Researcher: This site on a Bacillota glycosyl transferase is mostly helical and mixes charged side chains with greasy ones, so a binder must displace water without stranding charges.

The target is: MDNIKTFFKNQKEAAEAINYIIDSYWEDRIDEKNMIELLKGIMRNNDSLIFKDNEFVTLLKQKCGKRRLEIALKIKEQM

The starting nanobody is: QLQLVESGGGLVQPGGSLRLSCAASGFIFSDKALAWVRQPHGKGLEYIATITILFDLKWYSDSVKGRFTISRDNAKNTLYLQMNSLKPEDTAMYYCARLRKYSRRFIIDYKGQGTQVTVSS

Predicted starting complex, target first:
């Protein structure tokens, strides 16, 4: 269950993990609770990698896309 | 039998408020994402608010954001829409909708019969 790592070396790996988790939610491989907890963990553990001036960094905007980051932003607002 | 029954519509003056209710039956209410959609006369459906299952994550169209509030009461199987600061352009038939996942988005899988909201002097 906890095979998804939440500390990342670079922005590309963090983006790929965010995409995997959100795609897994839409494909019903994980539920809403698990998606939220995993995304909170990633955003908490990699804040400086993912955010600059309270915005997602450019690579995340490009790699994740608007729809996925809308979900991530809504979850961030609850942190 | 699956049912979504809207109520609470009516005639209201601009600036007024209304609260719509949607009574649900025939499915496990707490397991579904839900929406309010509206249809002005002679126009297409507009999604105006959605609410998800566990976190009550809420989404509003730009046309209603800040004025309308979606909520749900799983114990009563009821979805609500609080509408404040109503404008003539809010005049429409308002529908409660059950959503399902399709192609990485929510789509309507069942829509009620609707309740008319008319905002006029």

Modeller: Every structure here is modelled, so read each binding effect as a prediction, not a measurement. Numbering runs sequentially along each chain, without an antibody scheme, and all substitutions are in the binder.

Researcher: In CDR2, Thr52 hydrogen-bonds to target Glu32, while nearby Trp59 grazes target Glu70. Should Thr52Arg+Trp59Ser go into affinity maturation?

Modeller: No; it is predicted to undermine binding badly. No reliable pose emerges, so contacts cannot say why.

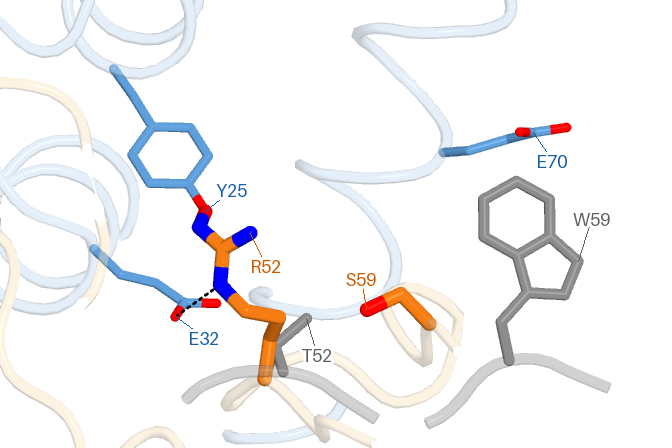
Thr52Arg+Trp59Ser, with old side chains gray, new ones orange, and target Tyr25, Glu32 and Glu70 blue. These views use one predicted model apiece and draw its polar contacts as dashes; the text follows the consensus of the predictions, so the two can differ.

Researcher: Leu54 rests against target Glu32 and Lys33, its backbone bonding to Glu32, and Phe106 in CDR3 lies on target Trp26. Does Leu54Lys+Phe106Val hold the target more firmly?

Modeller: No, far less firmly in the prediction, with no convincing placement. Lost nonpolar contact at either position could be responsible.

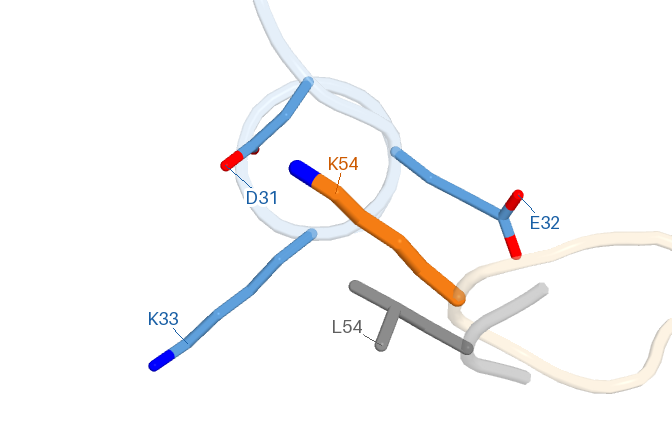
Leu54Lys laid onto the earlier pose, beside target Asp31, Glu32 and Lys33.

Researcher: Phe55 touches target Ile36 and Gln78 and makes a backbone hydrogen bond to Glu32; Asp56 has no steady partner. How does Phe55Ile+Asp56Leu change affinity?

Modeller: Predicted affinity is about unchanged, so the starting sequence remains the working design. Ile55 keeps the backbone bond and meets target Glu32 and Ile36, while Leu56 brushes Gln78. An aromatic ring seems dispensable at 55.

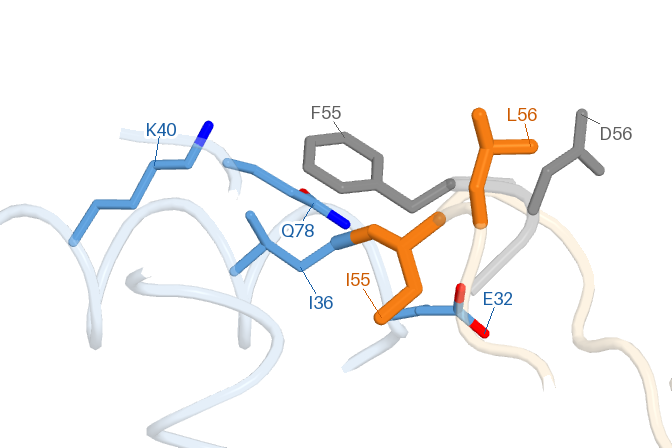
Phe55Ile+Asp56Leu near target Glu32, Ile36, Lys40 and Gln78.

Researcher: Say we engineered Phe55Pro+Phe106His, replacing the rings on target Ile36 and Trp26. Gain, loss, or no real change?

Modeller: A large predicted loss, without a trustworthy pose. Proline cannot donate a backbone hydrogen bond and histidine is more polar than phenylalanine; either might matter.

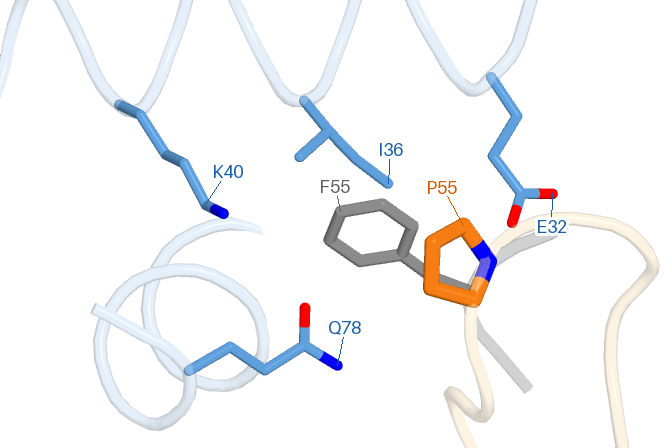
Phe55Pro laid onto the earlier pose, among target Glu32, Ile36, Lys40 and Gln78.

Researcher: Ile53 skims target Glu32, and Arg105 sits near the similarly charged target Arg67. How would binding shift with Ile53Leu+Arg105Leu?

Modeller: It is expected to weaken sharply. The complex is too uncertain to explain that.

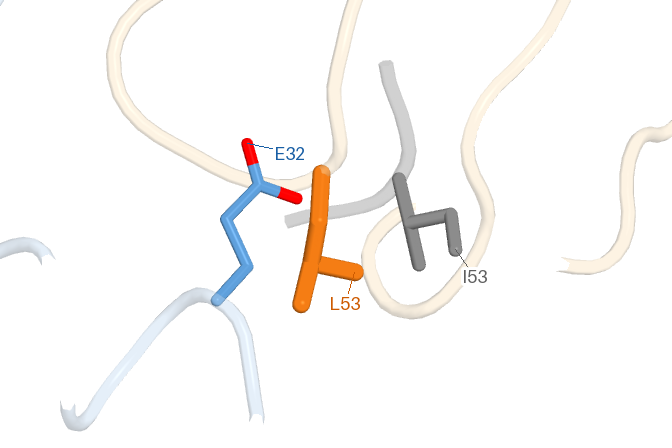
Ile53Leu beside target Glu32.

Researcher: Leu34Met+Ile53Pro changes that same isoleucine and a leucine bordering CDR1 that has no lasting target contact. Say whether it raises binding.

Modeller: It does in the prediction, and this becomes the working design. Met34 stays off the interface and Pro53 still only skims Glu32. Elsewhere, Phe55 gains packing against target Glu32 and Lys33, Leu54 leaves Lys33, and binder Lys58 adds a backbone hydrogen bond to target Lys74. Proline may stiffen the loop usefully, though the two substitutions cannot be separated.

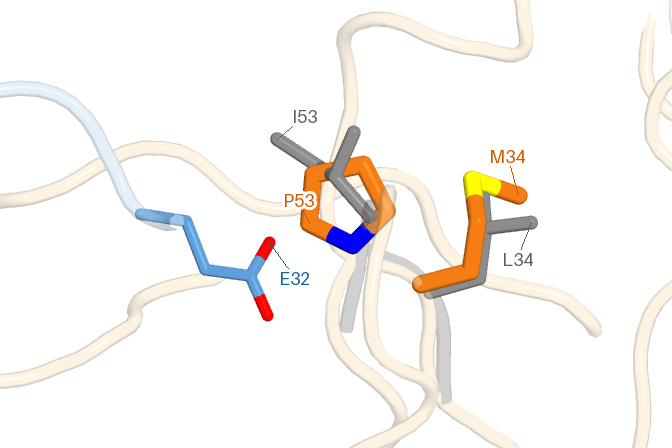
Leu34Met+Ile53Pro with target Glu32.

Researcher: Arg104 lies against target Asp23 and Trp26, salt-bridging Asp23 near the positive Arg68; Phe106 shares Trp26. Should Arg104His+Phe106Met go forward?

Modeller: No; computed binding falls steeply, and the pose is unresolved. Losing the salt bridge, the phenyl ring or both is a plausible cause.

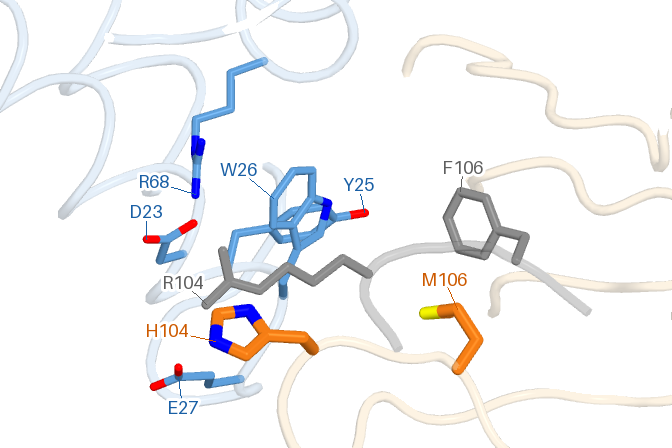
Arg104His+Phe106Met around target Asp23, Trp26, Glu27 and Arg68.

Researcher: Thr52 still bonds to target Glu32. Phe55 contacts target Glu32, Lys33 and Ile36, with backbone bonds to Glu32 and Gln78. Does Thr52Trp+Phe55Ile grip more firmly than the working design?

Modeller: Yes, far more firmly as modelled, and both substitutions are kept. Trp52 trades the hydrogen bond for packing against target Tyr25, Trp26 and Ile71. Ile55 retains the Glu32 bond and meets Ile36 and Ile75. Binder Pro53 and Leu54 gain packing, although Lys58 loses its bond. Burying the large indole probably helps, but neither change appears alone.

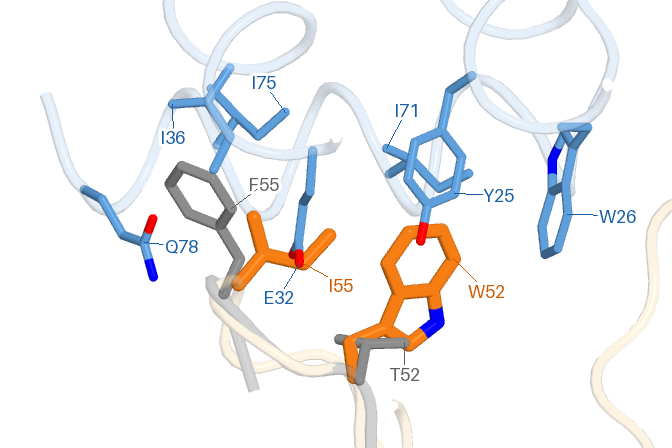
Thr52Trp+Phe55Ile, the old binder laid onto the new pose, with target Tyr25, Trp26, Ile36, Ile71 and Ile75.

Researcher: Pro53 now presses on target Glu32, and Ile55 on those two isoleucines. How does Pro53Ala+Ile55Thr change affinity?

Modeller: It greatly lowers predicted affinity. Both new residues hydrogen-bond to Glu32, but position 55 loses target Ile75, Leu54 loses target Ile36, and Leu57 loses target Ile71. Extra polar bonds and broader Trp52 contact apparently cannot compensate.

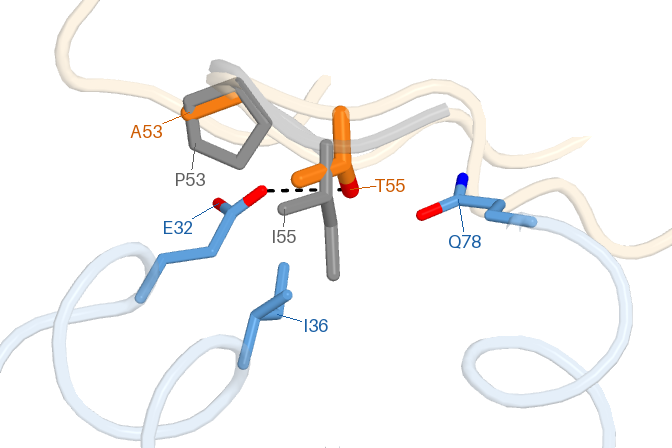
Pro53Ala+Ile55Thr, the old binder laid onto the new pose, near target Glu32, Ile36 and Gln78.

Researcher: Trp52 covers target Tyr25, Trp26 and Ile71; Leu54 covers target Glu32, Lys33 and Ile36. With Trp52Gly+Leu54Asn, gain, loss, or no real change?

Modeller: A heavy computed loss, with no settled pose, probably because so much hydrophobic surface disappears.

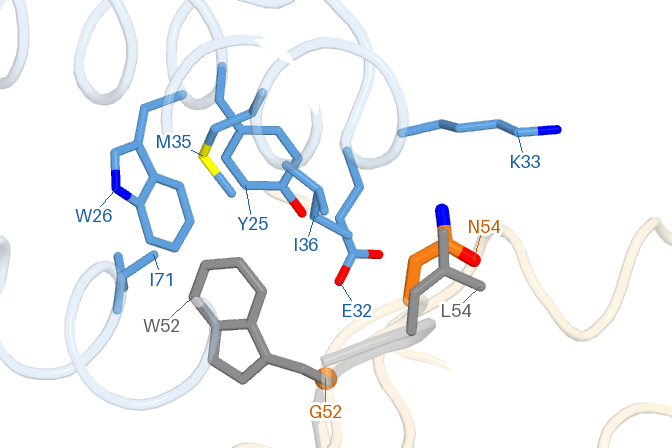
Trp52Gly+Leu54Asn laid onto the earlier pose, facing target Tyr25, Trp26, Glu32, Ile36 and Ile71.

Researcher: Arg105 still neighbours target Arg67. How would binding shift with Arg105Glu?

Modeller: It is predicted to stay about level, so arginine remains. Glu105 forms a salt bridge with Arg67, but the cost of shedding water may offset the attraction.

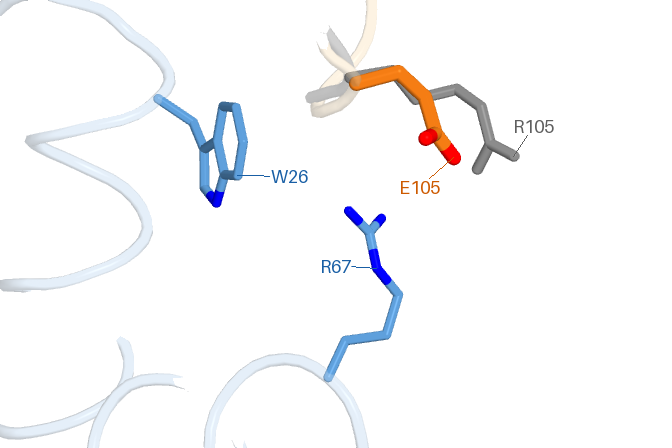
Arg105Glu beside target Trp26 and Arg67.

Researcher: Phe106Asn replaces the ring against target Trp26. Say whether it raises binding.

Modeller: It doesn't; modelled binding drops drastically, leaving no dependable pose. This lone substitution suggests that a small amide cannot replace aromatic packing here.

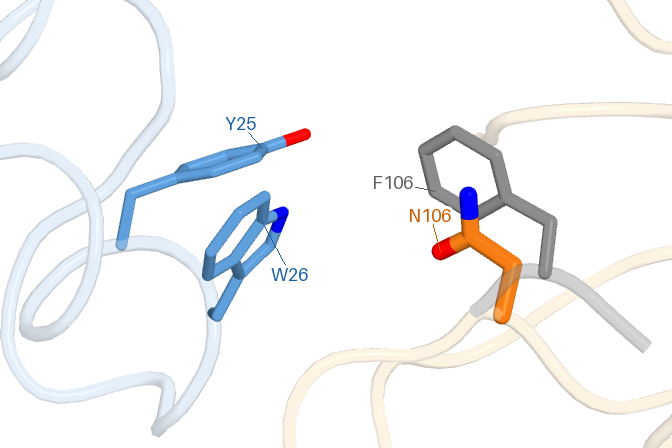
Phe106Asn beside target Tyr25 and Trp26.

Researcher: Should Pro53Thr+Arg105Ala, altering the residues by target Glu32 and Arg67, enter affinity maturation?

Modeller: No; it severely undermines predicted binding. Thr53 hydrogen-bonds to Glu32, and Ala105 just reaches target Trp26. Since 105 tolerates charge reversal, losing proline is the likelier cause, though unproven.

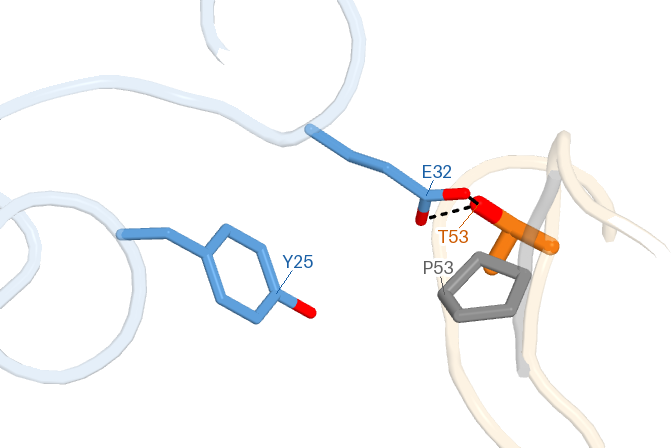
Pro53Thr near target Tyr25 and Glu32.

Researcher: Asp56 now lightly touches target Lys74 and Gln78. Does Asp56Tyr leave the target bound more firmly?

Modeller: Yes, more firmly by prediction, and it joins the working design. Tyr56 only grazes Lys74, but Trp52 gains target Met35, and Ile55 gains packing with Lys74 and a backbone bond to Gln78. The benefit may be indirect, through how the loop sits.

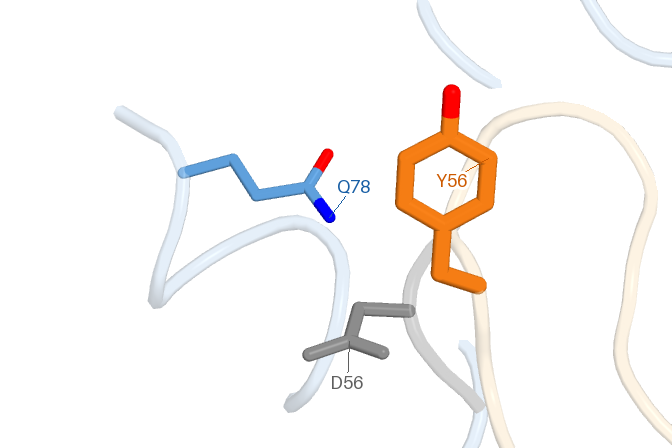
Asp56Tyr beside target Gln78.

Researcher: Leu57 nestles against target Glu70, Ile71 and Lys74, and Pro53 against target Glu32. How does Pro53Leu+Leu57Ile change affinity?

Modeller: Expected affinity falls a long way. Leu53 makes a backbone bond to Glu32 and Ile57 moves to target Ile36, while Ile55 loses its Glu32 bond and its packing with Lys74 and Ile75. The loop appears displaced despite staying hydrophobic.

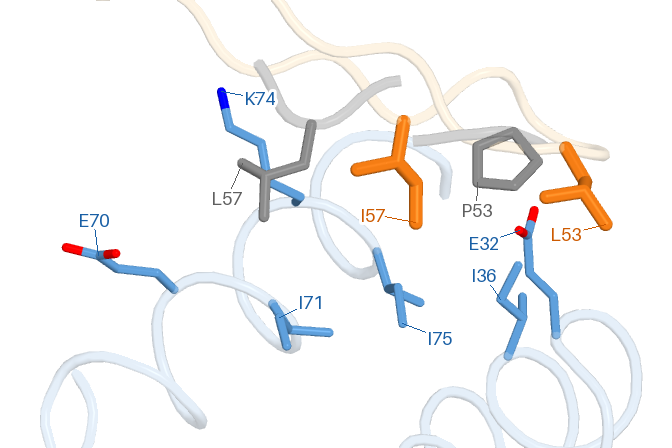
Pro53Leu+Leu57Ile among target Glu32, Ile36, Glu70, Ile71 and Lys74.

Researcher: Say we engineered Pro53Lys+Ile55Arg, where proline meets target Glu32 and isoleucine meets target Ile36, Lys74 and Ile75. Gain, loss, or no real change?

Modeller: A large predicted loss. Lys53 touches Glu32 and bonds to it through the backbone, but Arg55 finds no steady partner, and binder Leu57 and Arg104 lose contacts. A long charged side chain probably suits the isoleucine patch poorly, and losing proline may contribute.

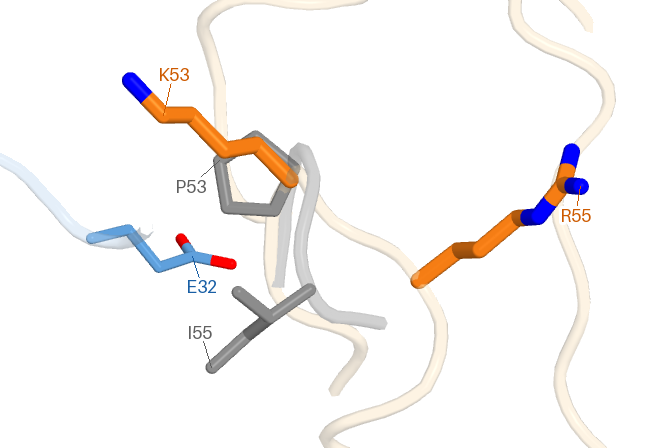
Pro53Lys+Ile55Arg, the old binder laid onto the new pose, beside target Glu32.

Researcher: Which design comes out best?

Modeller: The one carrying Leu34Met+Thr52Trp+Ile53Pro+Phe55Ile+Asp56Tyr, predicted to bind far better than the start, with a confidently modelled interface.

Its sequence is: QLQLVESGGGLVQPGGSLRLSCAASGFIFSDKAMAWVRQPHGKGLEYIATIWPLIYLKWYSDSVKGRFTISRDNAKNTLYLQMNSLKPEDTAMYYCARLRKYSRRFIIDYKGQGTQVTVSS

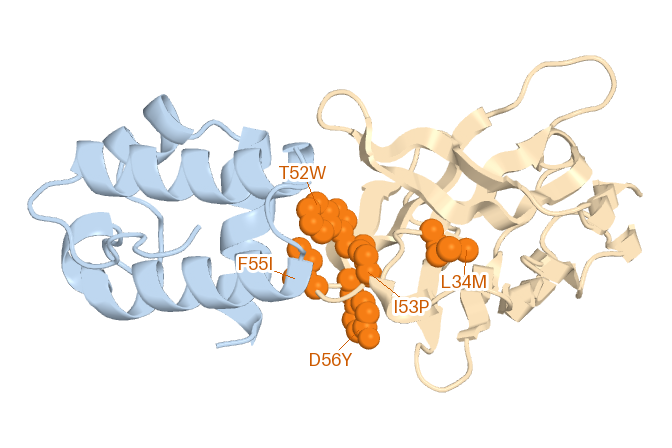
The final complex, with the target pale blue, the binder pale orange and substituted side chains as orange spheres.

Researcher: What does this target want from a binder?

Modeller: The predictions favor a hydrophobic CDR2: a large aromatic at 52 against target Tyr25, Trp26, Met35 and Ile71, and aliphatic Leu54, Ile55 and Leu57 along the helices, with backbone bonds from 54 and 55 to target Glu32. They prefer tyrosine to aspartate at 56 and favor proline at 53, although every change at 53 comes paired with another.

In CDR3, they favor phenylalanine at 106 against target Trp26. The long, positive Lys101 and Arg104 also contact that ring, with Lys101, never varied, salt-bridging target Asp28, and Arg104 pairing with target Asp23 and Glu27.

They argue against shrinking the aromatics at 52 and 106, putting polar side chains at 54 or 55, or trading nonpolar packing for extra hydrogen bonds.